Client: The target is a MarR family DNA-binding transcriptional regulator: MTSTARSLDATELGAYFALIEASSLLRHAVEQQLGEVAGLSYVQFQLLATLGDAPGGSRRMTDLADGVVYSRSGLTYQAQTLERRGLVTRAPAPDDERSVTVSITDEGRAVLADVLPGHVGVVDDLLLAPLTRQDVETLAEILTRARDHMRRTPPRSAARRRRRAAGPGATT

The starting antibody Fv, numbered sequentially along its heavy (H:) and light (L:) chains, is: VH: EVQLVESGGGLVQPGGSLRLSCAASGFNFKHYVMHWVRQAPGKGLEWVSAITGRGSNTYYADSVKGRFTISRDNSKNTLYLQMNSLRAEDTAVYYCAREVGDHPNFDVSVWGQGTLVTVSS VL: DIQMTQSPSSLSASVGDRVTITCQASQDINVFLNWYQQKPGKAPKLLIYDASSLQTGVPSRFSGSGSGTDFTFTISSLQPEDIATYYCQQELYRPYTFGQGTKVEIK

Predicted starting complex, target first:
Amino acid sequence: MTSTARSLDATELGAYFALIEASSLLRHAVEQQLGEVAGLSYVQFQLLATLGDAPGGSRRMTDLADGVVYSRSGLTYQAQTLERRGLVTRAPAPDDERSVTVSITDEGRAVLADVLPGHVGVVDDLLLAPLTRQDVETLAEILTRARDHMRRTPPRSAARRRRRAAGPGATT
Amino acid sequence: EVQLVESGGGLVQPGGSLRLSCAASGFNFKHYVMHWVRQAPGKGLEWVSAITGRGSNTYYADSVKGRFTISRDNSKNTLYLQMNSLRAEDTAVYYCAREVGDHPNFDVSVWGQGTLVTVSS
Amino acid sequence: DIQMTQSPSSLSASVGDRVTITCQASQDINVFLNWYQQKPGKAPKLLIYDASSLQTGVPSRFSGSGSGTDFTFTISSLQPEDIATYYCQQELYRPYTFGQGTKVEIK
């Protein structure tokens, strides 16, 4: 007797495809706005925003990798790109020289301030405009629950972070 | 269309001064690092100076530090290089350039056509 | 300062030949390396950025590879219009230094 594989029903498929497609459409529009205004990729914007919200404007590279599902080497490239523009600085962590701390600069904060109004406008027009307040609250609750579940089973790049404080090329 | 146009080059005696300008158009000037690069006749390219988008940081090659000042006026989309205490070895074509960015649709490399500075008695 | 060492300083090749130019950085620059083409009397033209990414409008016969300290630029089939001087440049640490250039000629 052959085993029966799990199939998604019409509602499950509909939710799955709608999430993927809506996320892709929104990200495309956000990428365009960020590029036109400040020459930023979405990842670069996300890093700057995360640092701007952080205490003292600083985070360890390993903590940033947790928030932005990226490999250590991919994140190092993005941080170096931002440092090249003067939007962040990178330095050895004070309590662990194998670790790197990334800090937002005043110029980085100014770039965020310039892009944020249009960024909010894109999110409002494309995602939020057709939703009621209750829809937004429900969306936040269900997507937060799904995301937190996914984070408890992280991809291999996040597991490598725990084995080694200094990634390849993070400070070299 | 992204464009950079240099001006202000010319003949000057050693110890003299010149101010170069670079007019920028077609992009959001205030968010880009801008550079000056020079090329002496028959020689290779030499990076001279850079300035961050809002002017918070300036950088200079050791050969020009203390004599040259990079600045920008973001309200006029213009980059400047003030050159003082000019020497014969400063003779070169001076290019302005926008830093290569990493956004695939908007970060086209842009160089101006260059302006010649000749320092000669 | 990061020193950029290009090899060779010049070369001559026939139309259709594969041309290889190397560039070595004195310290790790990740992938922050550009390749420029410069024809006499003209501004440099960017061909390759981030070591291997082809600039828009550049023919596919041009390519780049490498990371860290060792980089390679290749013209897969040399054309008459490729006569120029080629420069590598690192763009990670200021001052953004150039290699000394490689003059490419047709035999």

Consultant: All structures and outcomes here are computed, not measured, so real binding may differ.

Client: The first step edits H:Glu99 to Asp. The glutamate forms a salt bridge with target Arg84. What happens?

Consultant: Predicted affinity decreases, so the starting design remains our reference, the best so far. No reliable pose emerges, though a shorter acid may struggle to reach the arginine.

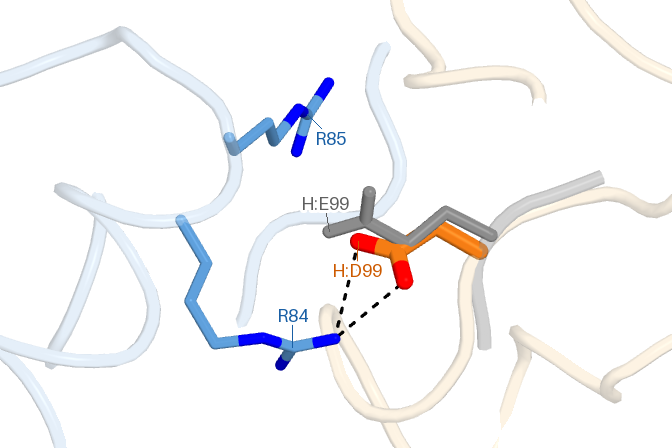
H:Glu99 to Asp near target Arg84 and Arg85, with the old side chain gray, the new one orange and target residues blue. The close-ups each come from a single predicted structure, whose polar contacts are dashed; the discussion ignores those that don't recur across predictions.

Client: And H:Gly55 to Tyr, where the glycine grazes target Glu107?

Consultant: Predicted affinity decreases. The binder's placement is uncertain, so contacts offer no explanation; perhaps this loop lacks room for a ring.

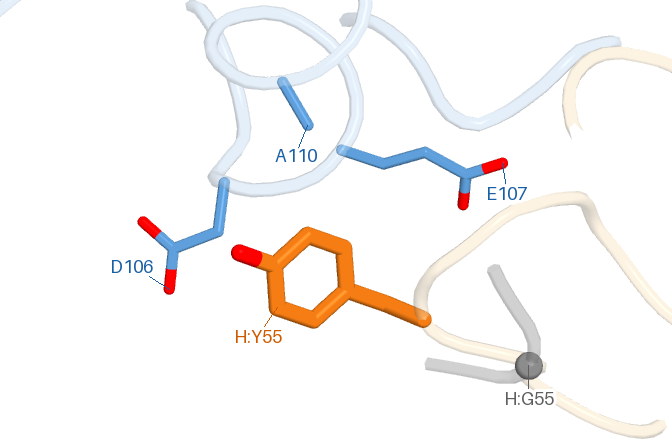
H:Gly55 to Tyr, with target Asp106, Glu107 and Ala110.

Client: L:Phe32 lies against target Tyr77, Gln80, Thr81 and Arg84. What about L:Phe32 to Ile?

Consultant: There is a decrease in predicted affinity, with no dependable pose. Possibly the short, branched isoleucine fits poorly where the flat ring lies.

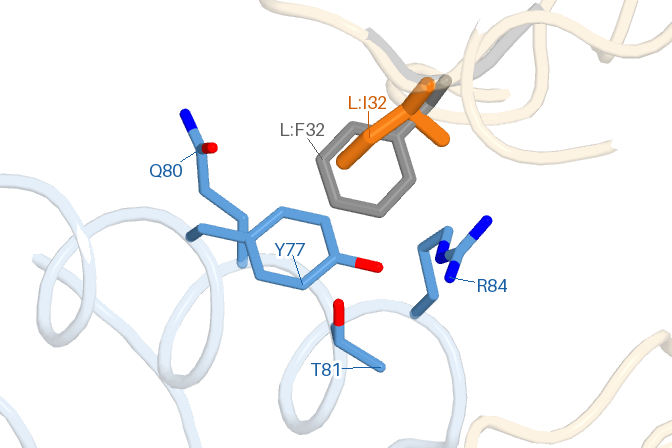
L:Phe32 to Ile, with target Tyr77, Gln80, Thr81 and Arg84.

Client: What does H:Gly101 to Val do? The glycine has no lasting target contact.

Consultant: Predicted affinity increases greatly, and this becomes the reference. Valine only brushes target Gly39 and Arg85, while H:Asp102 loses its contacts with target Gln44 and Thr81. That hardly explains the gain; valine may restrict a flexible loop to a useful shape.

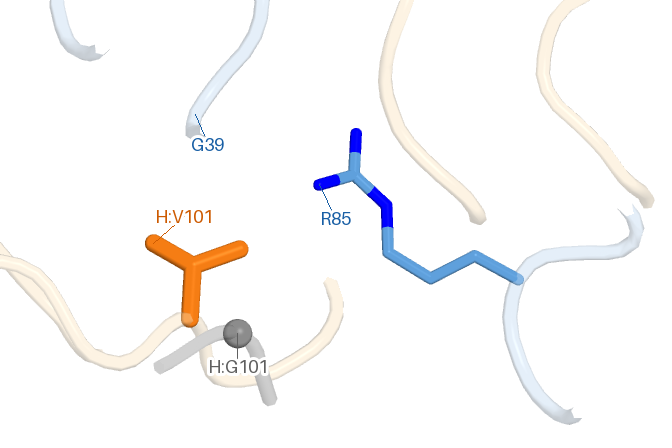
H:Gly101 to Val, with target Gly39 and Arg85.

Client: H:His103 now hydrogen-bonds to the backbone of target Glu31 and rests against Glu31 and Gly35. How does H:His103 to Gln fare?

Consultant: Predicted affinity is about unchanged, so histidine stays. Glutamine bonds to the backbone of target Gly39 and lies against Gly39 and Leu40, while H:Glu99 switches its salt bridge from target Arg84 to Arg85. The exchanges seem to balance.

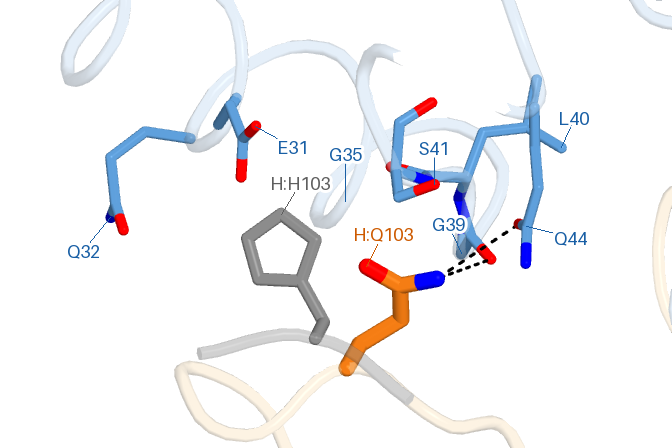
H:His103 to Gln, with target residues including Glu31, Gly35, Gly39 and Leu40.

Client: And H:Ser56 to Gly? The serine hydrogen-bonds to target Glu107.

Consultant: Predicted affinity holds roughly level, and the reference keeps serine. Glycine makes no persistent contact, suggesting this bond is dispensable while neighbors also hold Glu107.

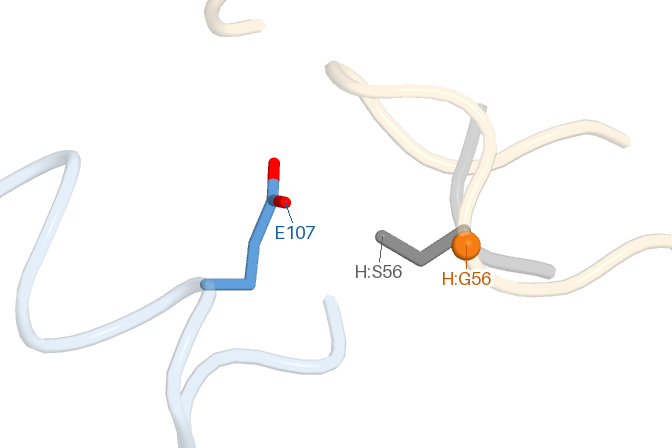
H:Ser56 to Gly, with target Glu107.

Client: What about L:Phe32 to Met? The ring still covers target Tyr77, Gln80, Thr81 and Arg84.

Consultant: Little changes in predicted affinity, and phenylalanine stays. Methionine keeps only Tyr77 and Gln80, while target Arg84 trades bonds with H:Glu99 and the L:Glu91 backbone for a salt bridge with L:Asp50. A flexible, unbranched chain may fit better than isoleucine, although the reference differs between those steps.

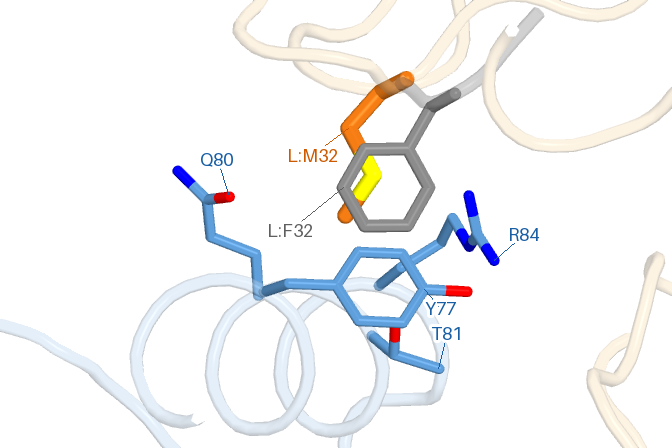
L:Phe32 to Met, with target Tyr77, Gln80, Thr81 and Arg84.

Client: This step combines H:Asn28 to Arg, H:Val33 to Glu and L:Glu91 to Tyr. The asparagine bonds to target Val37's backbone, the valine rests on target Arg85, and the glutamate's backbone bonds to target Arg84. What follows?

Consultant: Predicted affinity decreases sharply. H:Arg28 and L:Tyr91 touch the same partners without those hydrogen bonds, H:Glu33 merely skims Arg84, and L:Phe32 loses its Arg84 contact. Lost bonds and packing may both matter, but no single edit can be blamed.

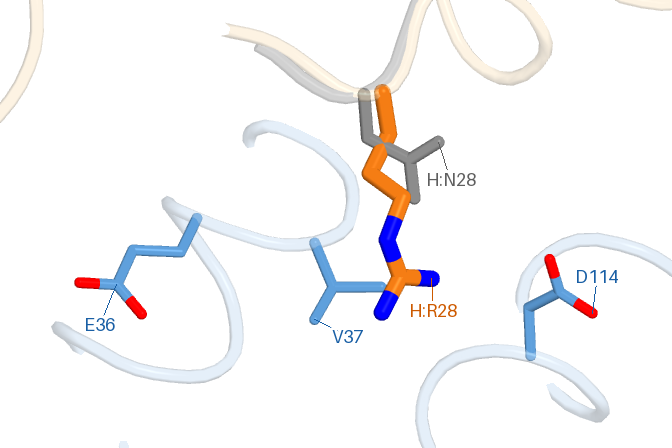
H:Asn28 to Arg, with target Glu36, Val37 and Asp114.

Client: And L:Leu92 to Phe, where leucine sits against target Gln80?

Consultant: Predicted affinity decreases. The ring scarcely meets Gln80, and the backbones of H:Val100 and L:Glu91 lose their bonds to target Arg84. The extra bulk probably unsettles the surrounding fit.

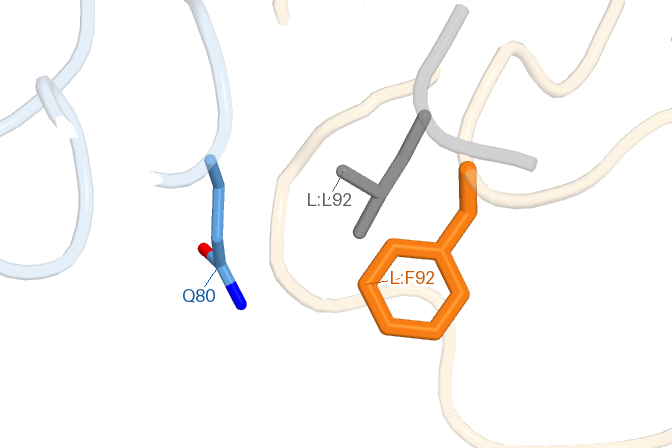
L:Leu92 to Phe, with target Gln80.

Client: H:Arg54 lies against target Glu107 and Ala110, and its backbone bonds to Glu107. What does H:Arg54 to Gly bring?

Consultant: An increase in predicted affinity, so the edit joins the reference. The backbone bond survives, and the backbones of H:Gly55 and H:Ser56 now bond to Glu107 too. Glycine likely lets the loop curl around the carboxylate, pointing its amide groups at the charge.

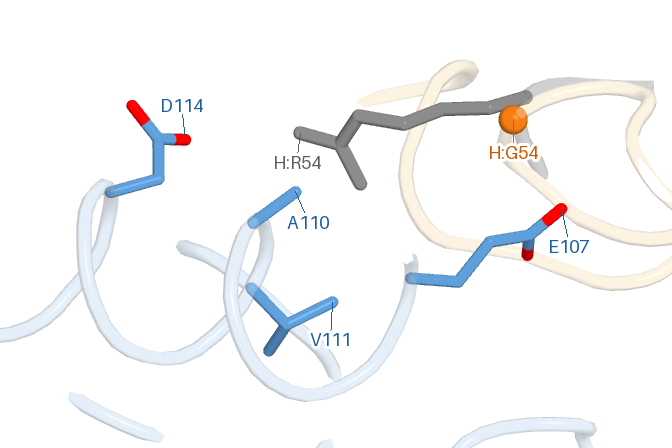
H:Arg54 to Gly, with target Glu107, Ala110, Val111 and Asp114.

Client: What about H:Gly54 to Asp, given that glycine's backbone bond to target Glu107?

Consultant: Predicted affinity decreases. Aspartate keeps the bond but puts a negative charge beside Glu107, which loses its bonds to H:Thr52 and the H:Gly55 and H:Ser56 backbones. Repulsion and reduced flexibility are both plausible causes.

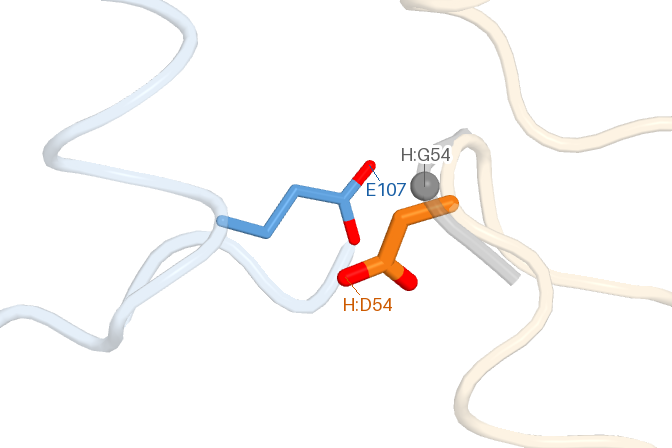
H:Gly54 to Asp, with target Glu107.

Client: Next come H:Asp102 to Pro, H:His103 to Asn and L:Glu91 to Asp. The aspartate bonds to target Tyr77; the histidine bonds to target Glu31 and Leu40 and touches Gly35; the glutamate holds target Arg84 by a salt bridge and a backbone bond. How do they fare together?

Consultant: Predicted affinity increases, and all three enter the reference. L:Asp91 keeps both links to Arg84, while H:Pro102 and H:Asn103 make only glancing contacts. The contacts don't explain the gain. Proline may stiffen the loop, but its contribution isn't isolated.

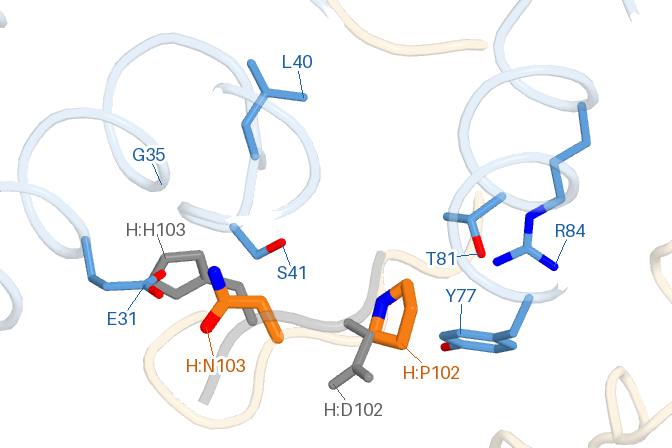
H:Asp102 to Pro and H:His103 to Asn, with target residues including Glu31, Gly35, Leu40 and Tyr77.

Client: And H:Lys30 to Arg, H:Asn105 to Asp and L:Asp50 to Arg? The lysine forms a salt bridge with target Asp114, the asparagine grazes target Gln32, and the aspartate bonds to and leans on target Tyr77.

Consultant: Together they decrease predicted affinity. Those contacts persist, but L:Arg50 brings positive charge near target Arg84, and H:Glu99 shifts from target Arg85 to Arg84. Repulsion is a reasonable suspect, though the other edits may contribute.

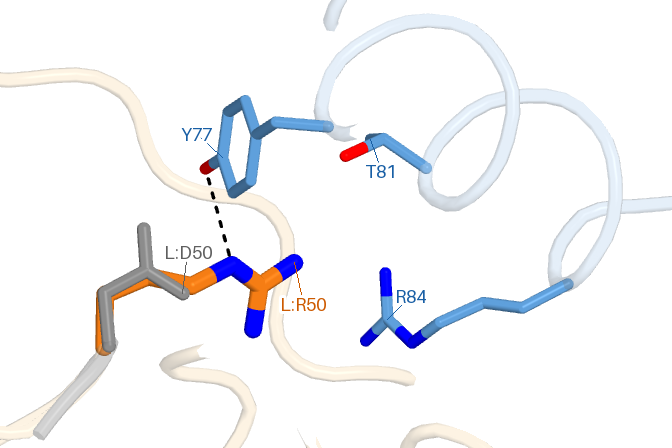
L:Asp50 to Arg, with target Tyr77, Thr81 and Arg84.

Client: What about H:Asn28 to Thr, H:His31 to Tyr and H:Ser56 to Asp? The asparagine bonds to target Val37's backbone and the serine to target Glu107. The histidine nestles against target Val37, Ala38 and Val111, bonding to Asp114 and, through its backbone, Arg85.

Consultant: Predicted affinity decreases. H:Tyr31 preserves histidine's contacts, but H:Thr28 loses its hydrogen bond, and H:Asp56 replaces a side-chain bond with a like charge near Glu107. Either could hurt; this step cannot separate them.

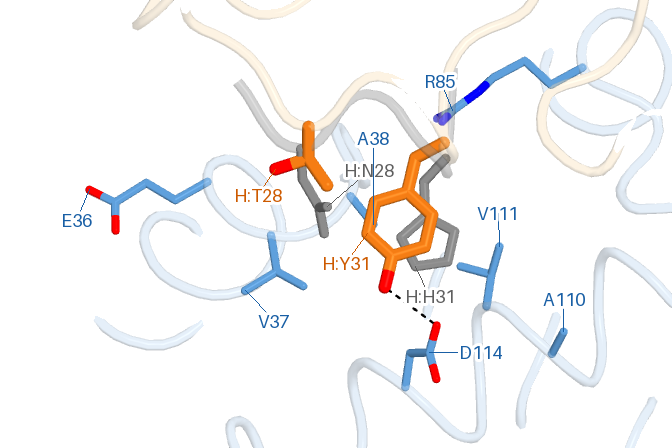
H:His31 to Tyr and H:Asn28 to Thr, with target residues including Val37, Ala38, Val111 and Asp114.

Client: What happens with H:Val33 to Tyr? The valine rests on target Arg85.

Consultant: A large decrease in predicted affinity follows. Tyrosine gives up that contact and only brushes target Arg84, which loses its bond to the L:Asp91 backbone. The site seems to suit a compact nonpolar group, consistent with the step containing H:Glu33.

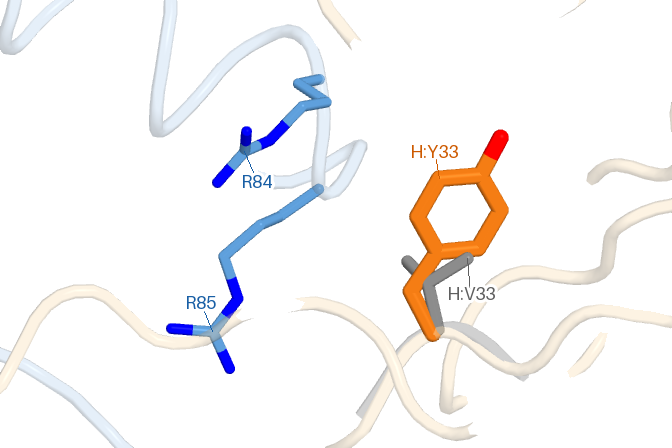
H:Val33 to Tyr, with target Arg84 and Arg85.

Client: And H:Thr52 to Lys, where threonine hydrogen-bonds to target Glu107?

Consultant: Predicted affinity decreases steeply. Lysine lies against target Gly86 and Glu107 without forming a salt bridge, and the backbone bonds from H:Gly55 and H:Ser56 disappear. Despite its complementary charge, the long chain probably pushes the loop out of position.

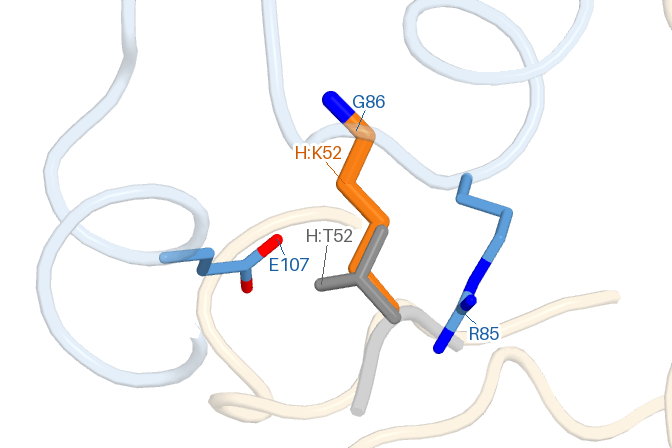
H:Thr52 to Lys, with target Arg85, Gly86 and Glu107.

Client: Which design ranks highest overall?

Consultant: The one carrying H:Arg54 to Gly, H:Gly101 to Val, H:Asp102 to Pro, H:His103 to Asn and L:Glu91 to Asp. Its predicted affinity is far above the start's, and its interface is modelled with confidence: VH: EVQLVESGGGLVQPGGSLRLSCAASGFNFKHYVMHWVRQAPGKGLEWVSAITGGGSNTYYADSVKGRFTISRDNSKNTLYLQMNSLRAEDTAVYYCAREVVPNPNFDVSVWGQGTLVTVSS VL: DIQMTQSPSSLSASVGDRVTITCQASQDINVFLNWYQQKPGKAPKLLIYDASSLQTGVPSRFSGSGSGTDFTFTISSLQPEDIATYYCQQDLYRPYTFGQGTKVEIK

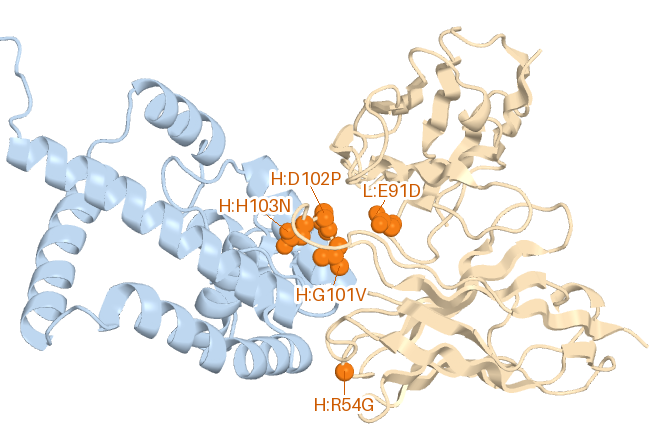
The final complex, with the target pale blue, the binder pale orange and side chains differing from the start as orange spheres.

Client: So what does this target want from a binder?

Consultant: Around target Glu107, the predictions favor small, neutral hydrogen-bond donors: H:Thr52, H:Ser56 and the backbone of the glycines between them. Target Arg84 and Arg85 pair with the acids L:Asp91 and H:Glu99, with compact H:Val33 alongside. H:Val101, against target Gly39, is strongly preferred to glycine, while H:Pro102, H:Asn103 and L:Asp91 are supported only as a set.

Elsewhere, H:Asn28 bonds to target Val37, H:Lys30 and H:His31 engage target Asp114, and L:Phe32 and L:Leu92 provide nonpolar cover around target Gln80, with methionine tolerated at L:32.

The predictions argue against bulky replacements at H:33, H:52, H:55 and L:92, isoleucine at L:32, a shorter acid at H:99, negative charge beside target Glu107 and, less certainly, positive charge at L:50 beside target Arg84.